Designing a minibinder for an octopus UspA domain-containing protein

The target is a UspA domain-containing protein from octopus, possibly a single domain of it: MAMTGEKRNVILAMDGSEHSNFALEFYKRNIYHPRDKVIAVHVPEYHKLQNSPSVITADADNLSEVFKEESGRIQKNVDTIKKRLDDAGLPDAEVKIIAGKPGEAIVHASQEEQAHLIVTGTRGLGTIRRTLVGSVSDYVLHHANVPVLICRHKSH

The starting minibinder is: MSFEWPEKNGDWSIRADRSAGDPVLRVTGRRRDDDGAREIEISLIIDEDIVELLSDDQLEAVIAAFMDFLEEFLAQ

Structure prediction before any mutation:
Amino acid sequence: MAMTGEKRNVILAMDGSEHSNFALEFYKRNIYHPRDKVIAVHVPEYHKLQNSPSVITADADNLSEVFKEESGRIQKNVDTIKKRLDDAGLPDAEVKIIAGKPGEAIVHASQEEQAHLIVTGTRGLGTIRRTLVGSVSDYVLHHANVPVLICRHKSH
Amino acid sequence: MSFEWPEKNGDWSIRADRSAGDPVLRVTGRRRDDDGAREIEISLIIDEDIVELLSDDQLEAVIAAFMDFLEEFLAQ
């Protein structure tokens, strides 16, 4: 972990949900330092893109339809994430959109950015209702080599 | 194998990379937001299961389709 006074690279796993927004607000209120470099990472639902017949067959006409269909959803989530970062007072935070497996994408981004901390919510990362920690957060905990903060949002 | 895709449309760059022994192909587009304060990066990571099933021509088609998507998306 970086010393006090050094730049810290922080990955925020964000999916546009209220769970990830709670994690952002908790981080900003309780952990954030002005020297932090904040990188928001959003991973669109990977199974729709990676397991699409169009990707598997590499049929260009079908690929265009898959990406067009997903484009609106991705743009909406990006707009939500940008707004939430702005509202939290992080207008300079970088945004990375990674189409891929969510846990792997988050861990890879932390390595590429030389992250000192990964921040995530509990349910906005593919969590089923019966668990407190989703499969994505579980993957990140087991594979990341840096501290992971999982912010538990109170149930409705 | 590494694919170098030409830079397109001014303020952004695209790179596709697959090194020998790496099971993953990554296609990445980057630009700064219109306000200039925020860098936005979009990547597609194609897993080895898919890369191994495709010919080089098919991989180029996937990359080209994703680059077309990036051009529309980042032009917003």

All structures and binding effects here are predictions, not measurements, and may be mistaken.

The first design, E41Y + D47N + F73Y, is predicted to bind more weakly than the start. Binder Glu41, in the third strand, forms a salt bridge with target Lys96, and binder Asp47, in a loop, forms another with target Lys101. Both charges disappear, which may explain why the complex cannot be reliably modelled.

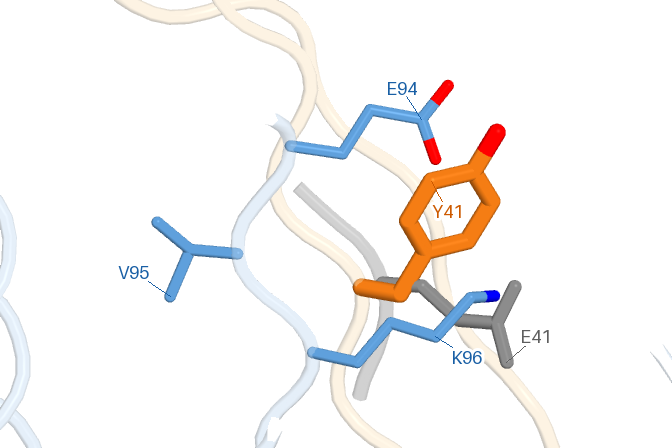
E41Y beside target Glu94, Val95 and Lys96, with the old side chain gray, the new one orange and target residues blue. Here and below, any dashes link polar atoms that lie close in one sampled model; some don't hold up in repeat predictions, and the text doesn't count them.

E41V + L54F also ranks worse, with an uncertain pose. Valine suits a strand but cannot pair with target Lys96, while phenylalanine adds bulk where the binder's loop residue Leu54 rests on target Ile56. Either could be responsible.

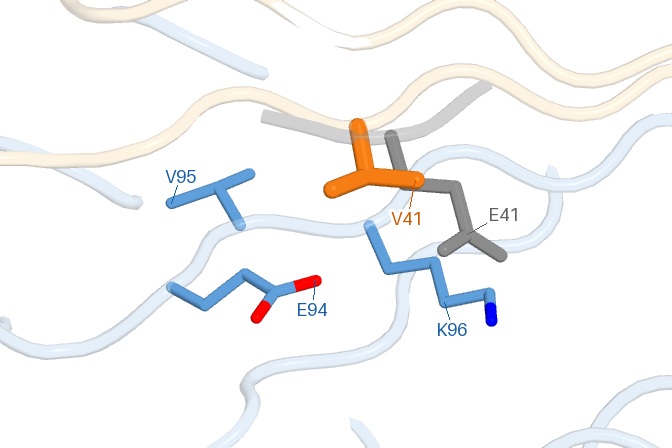
E41V near target Glu94, Val95 and Lys96.

With S43M + L54V, predicted affinity is lower and no dependable pose emerges. Binder Ser43, in the third strand, makes backbone hydrogen bonds to target Ile97 and Ala99 and lies against Ile98. Methionine might crowd this pairing, or the shorter Val54 might miss target Ile56.

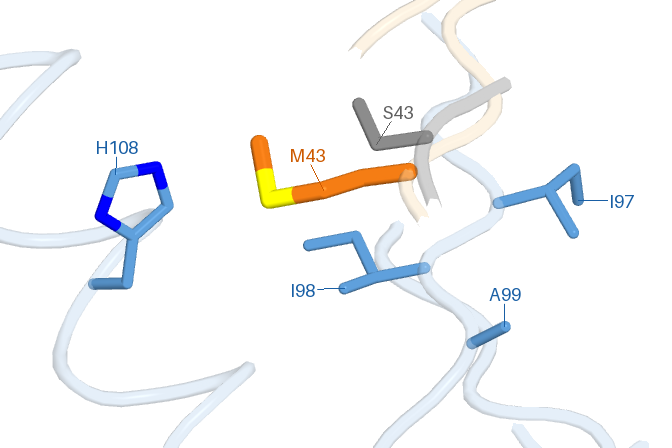
S43M with target Ile97, Ile98, Ala99 and His108.

D33N + A37I + F73Y scores about level with the start. In the binder's loop, Asn33 gives up the salt bridge to target Lys82, while Ile37 gains contact with target Asp92, so loss and gain may cancel. In the binder's second helix, Tyr73 sits on target Ile74 and Gln75 as phenylalanine did.

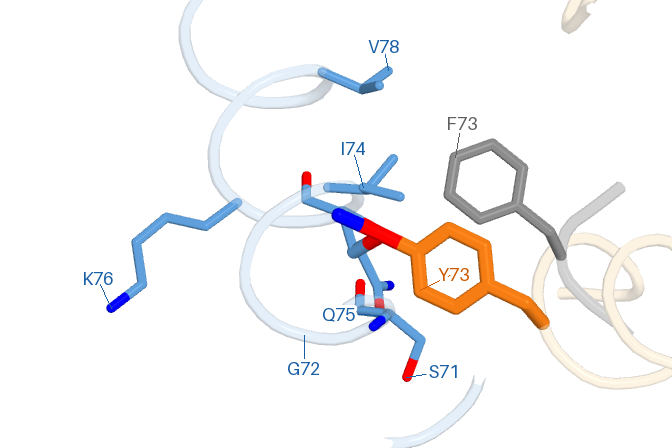
F73Y near target Ser71, Ile74, Gln75 and Val78.

I42Y leaves predicted affinity essentially unchanged. The binder's new tyrosine leans on target Ile97 just as isoleucine did, suggesting that this strand position accepts a ring but gains little from it.

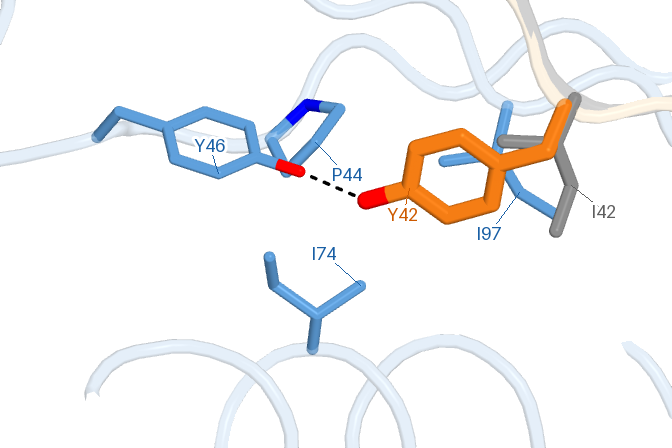
I42Y among target Pro44, Tyr46, Ile74 and Ile97.

For E39D + E41D + S43A, the predicted effect is negative, and the binder's placement is unclear. All three sit in the binder strand that pairs with the target. Asp39 keeps a negative charge at the position beside target Glu94, Asp41 may be too short for target Lys96, and Ala43 drops a hydroxyl.

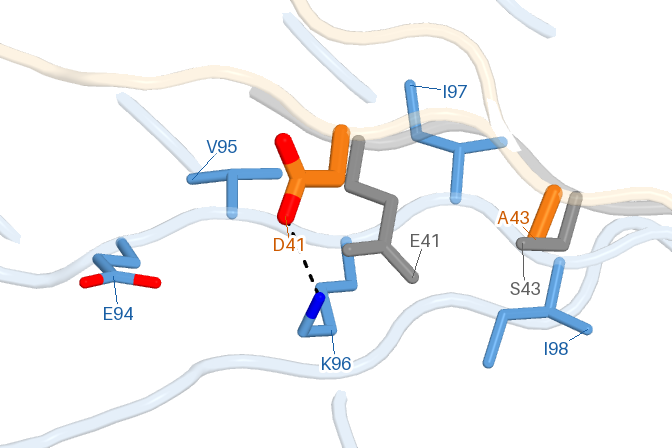
E41D and S43A along target Glu94 through Ile98.

F73Y alone ranks about the same as the start, though its pose is unreliable. The added hydroxyl appears to offer nothing where the binder's ring meets target Ile74 and Gln75.

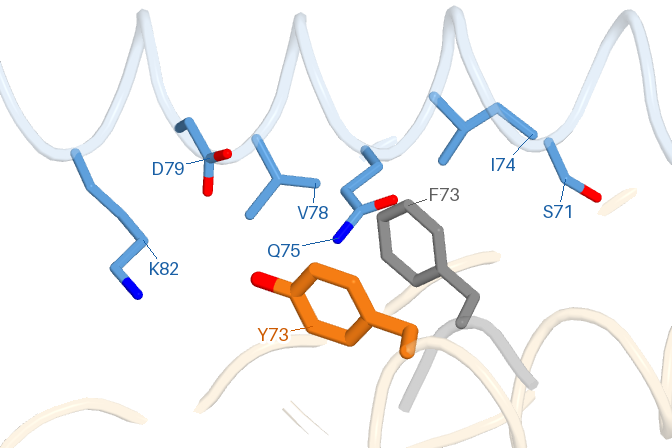
F73Y with target Ser71, Ile74, Gln75 and Val78.

S43L + I50N + F66I scores below the start and yields no trustworthy complex. It enlarges binder Ser43, makes the first helix's Ile50 polar where it meets target Gln50, and removes the second-helix ring that touches target Phe67. Their effects cannot be separated.

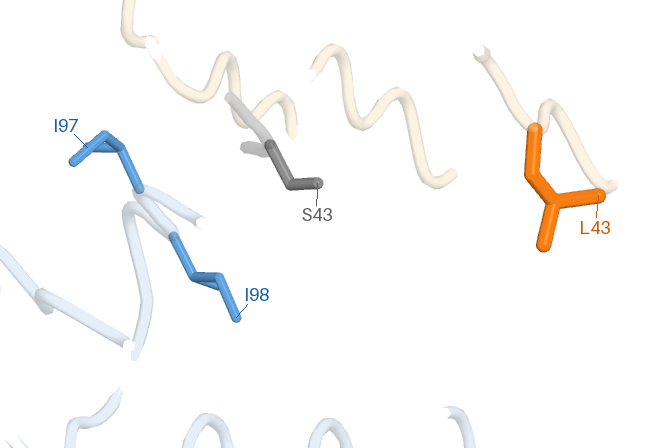
S43L, laid onto the earlier design's pose, beside target Ile97 and Ile98.

D47L + F69Y is predicted to bind more weakly, with its arrangement in doubt. Leucine cannot keep the salt bridge to target Lys101. Binder Phe69, in the second helix, nestles against target Phe67, Ser71 and Ile74, a largely nonpolar patch where a hydroxyl may lack a partner.

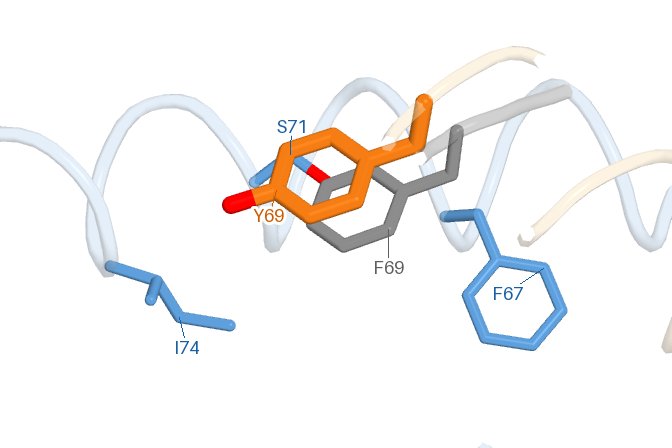
F69Y facing target Phe67, Ser71 and Ile74.

D33E + A61R + F66Y is predicted to bind more tightly and becomes the best design so far. Binder Glu33 preserves the salt bridge to target Lys82, and Arg61, in the second helix, only grazes target Ala58. Binder Tyr66 stays on target Phe67 and also reaches Val55. That broader contact may help, but no mutation is tested alone.

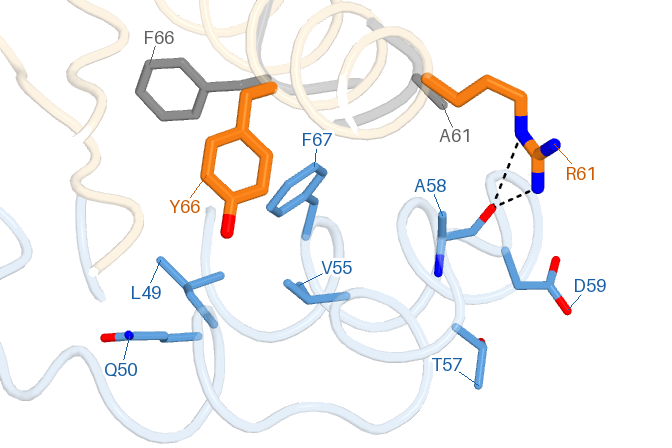
F66Y and A61R near target Val55, Ala58 and Phe67.

Adding E39V ranks better still and is carried forward. Binder Glu39 sits against target Glu94, placing two negative charges together. Valine keeps the side-chain contact and the backbone hydrogen bonding to target Val95. The gain probably comes from relieving that repulsion, perhaps aided by valine's preference for strands.

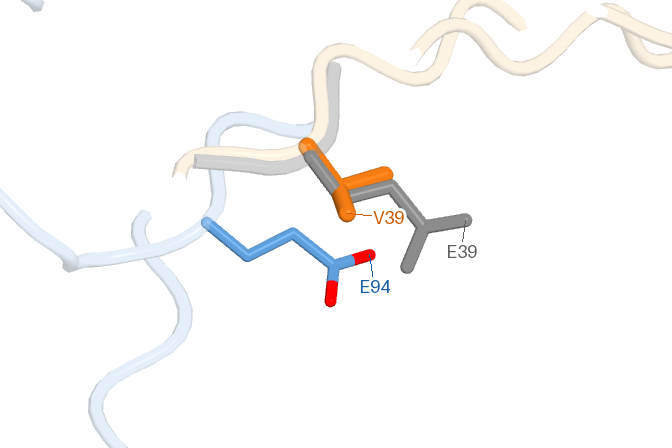
E39V next to target Glu94.

E41D + L44P + F73Y scores far below the best design so far, without a credible pose. Binder Leu44 only brushes target Leu49 and Ala99, but it belongs to the pairing strand. Proline lacks a backbone NH and may distort that strand, while Asp41 again shortens the side chain serving target Lys96.

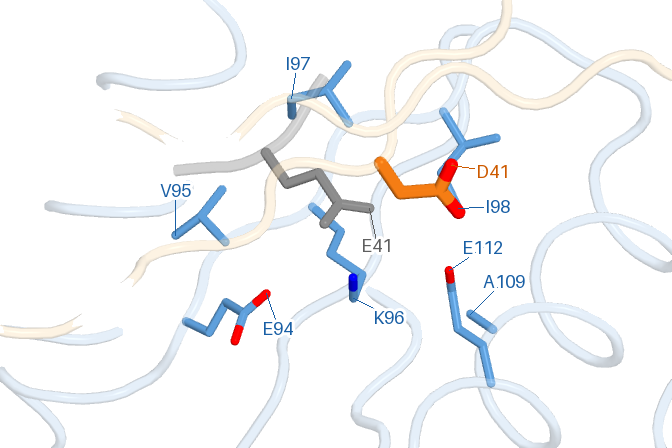
E41D, laid onto the earlier design's pose, with target Glu94, Lys96 and Glu112.

The predicted effect of V24L is negative. Neither side chain at this binder loop position makes lasting contact with the target, so contacts do not explain the result.

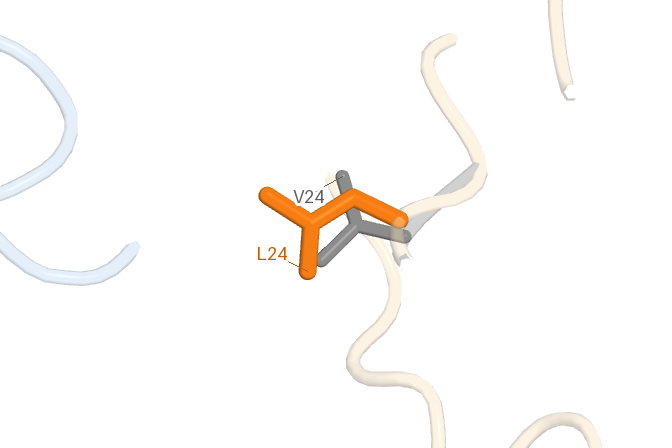
V24L, with no target residue close enough to draw.

E33Q + V39Y + A65L ranks worse than the best design so far. Binder Gln33 loses the salt bridge to target Lys82, while Tyr39 keeps valine's contacts. In the second helix, Leu65 meets target Ala60, whereas alanine touched Leu63, and binder Gln58 and Val62 leave target Ala58. The bulkier residue may shift the helix.

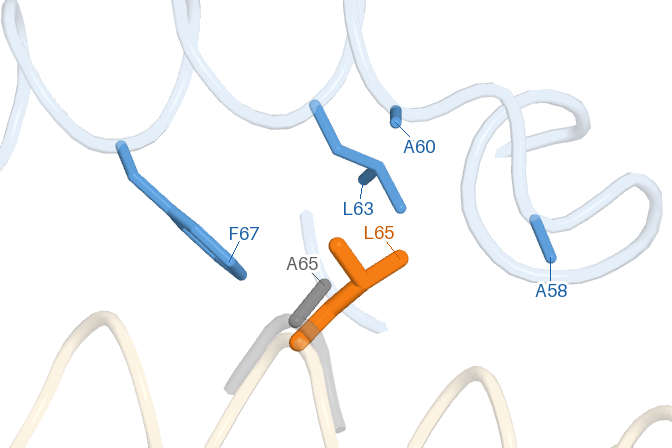
A65L among target Ala58, Ala60, Leu63 and Phe67.

Predicted affinity is higher with I63V + L74F, and both mutations are kept. Neither of these second-helix positions steadily touches the target. Elsewhere, binder Leu44, Leu54 and Ala65 gain contact with target Ala99, Ile56 and Phe67, respectively, while binder Arg26 loses its hold on target His108. Repacking within the binder is a possible, unproven cause.

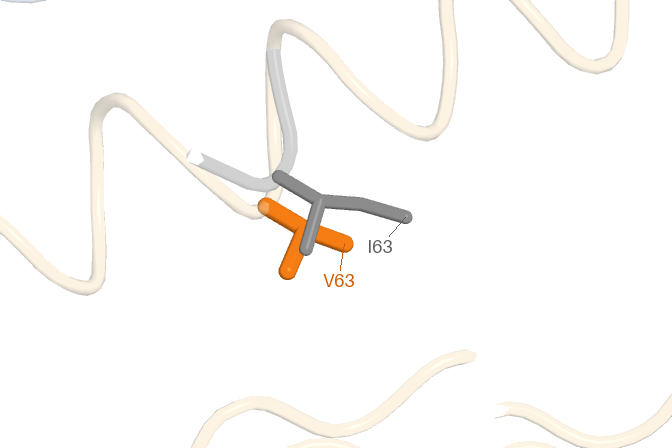
I63V, with no target residue near enough to show.

R26V + L53R + V62L scores above that design and replaces it. Binder Arg26, in the second strand, by now scarcely touches target His108 and Glu112, so valine sacrifices little. Binder Arg53, in the first helix, merely skims target Ile56. In the second helix, Leu62 settles onto target Leu63 and Phe67, which valine hardly reached. This hydrophobic packing is a plausible contributor, though not isolated.

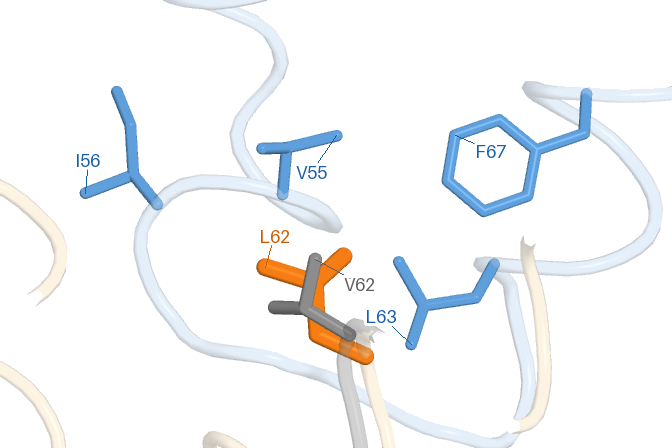
V62L with target Val55, Ile56, Leu63 and Phe67.

E41P + L44V + E72Y is predicted to bind far more weakly, and its pose is unresolved. Binder Glu41 makes backbone hydrogen bonds to target Val95 and Ile97, so proline likely disrupts the pairing as well as removing the salt bridge to target Lys96. Binder Val44 shortens a side chain resting on target Ala99, and Tyr72 replaces a helix residue that hardly meets target Lys68.

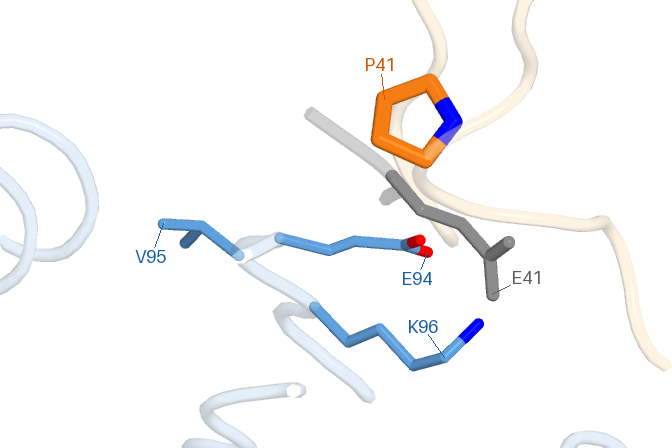
E41P, laid onto the earlier design's pose, near target Glu94, Val95 and Lys96.

The best design overall carries R26V + D33E + E39V + L53R + A61R + V62L + I63V + F66Y + L74F. It ranks far better than the start, and its interface is predicted with confidence.

Its sequence is: MSFEWPEKNGDWSIRADRSAGDPVLVVTGRRREDDGARVIEISLIIDEDIVERLSDDQLERLVAAYMDFLEEFFAQ

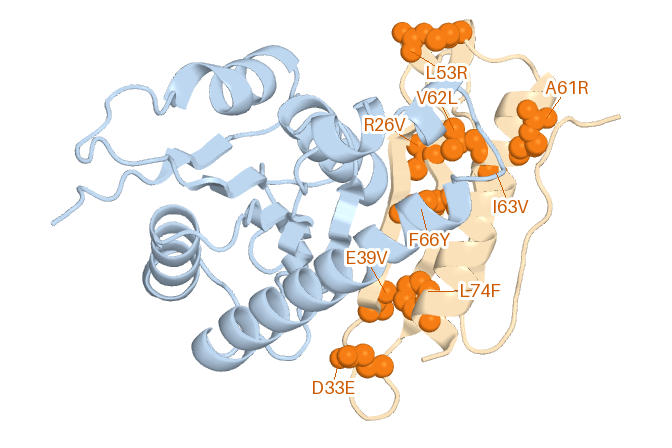
The final complex, with the target pale blue, the binder pale orange and side chains that differ from the start as orange spheres.

For this target, the predictions favor a binder strand whose positions 39, 41, 43 and 45 pair backbone to backbone with target Val95, Ile97 and Ala99. They favor valine over glutamate at binder position 39, beside target Glu94, and hydrophobic side chains at 40, 42, 44 and 45. Binder Glu33, Glu41 and Asp47 meet target Lys82, Lys96 and Lys101, while binder Arg38 pairs with target Asp86 and hydrogen bonds to the following loop's backbone.

The favored binder helix presents Leu62, a small Ala65 and aromatic rings at 66, 69 and 73 to target Leu63, Phe67 and Ile74, while binder Ile50 and Leu54 cover target Ile56. The predictions argue most strongly against proline in the pairing strand, and also against replacing binder Glu41, Ser43 or Asp47, although each of these warnings comes from designs with several mutations.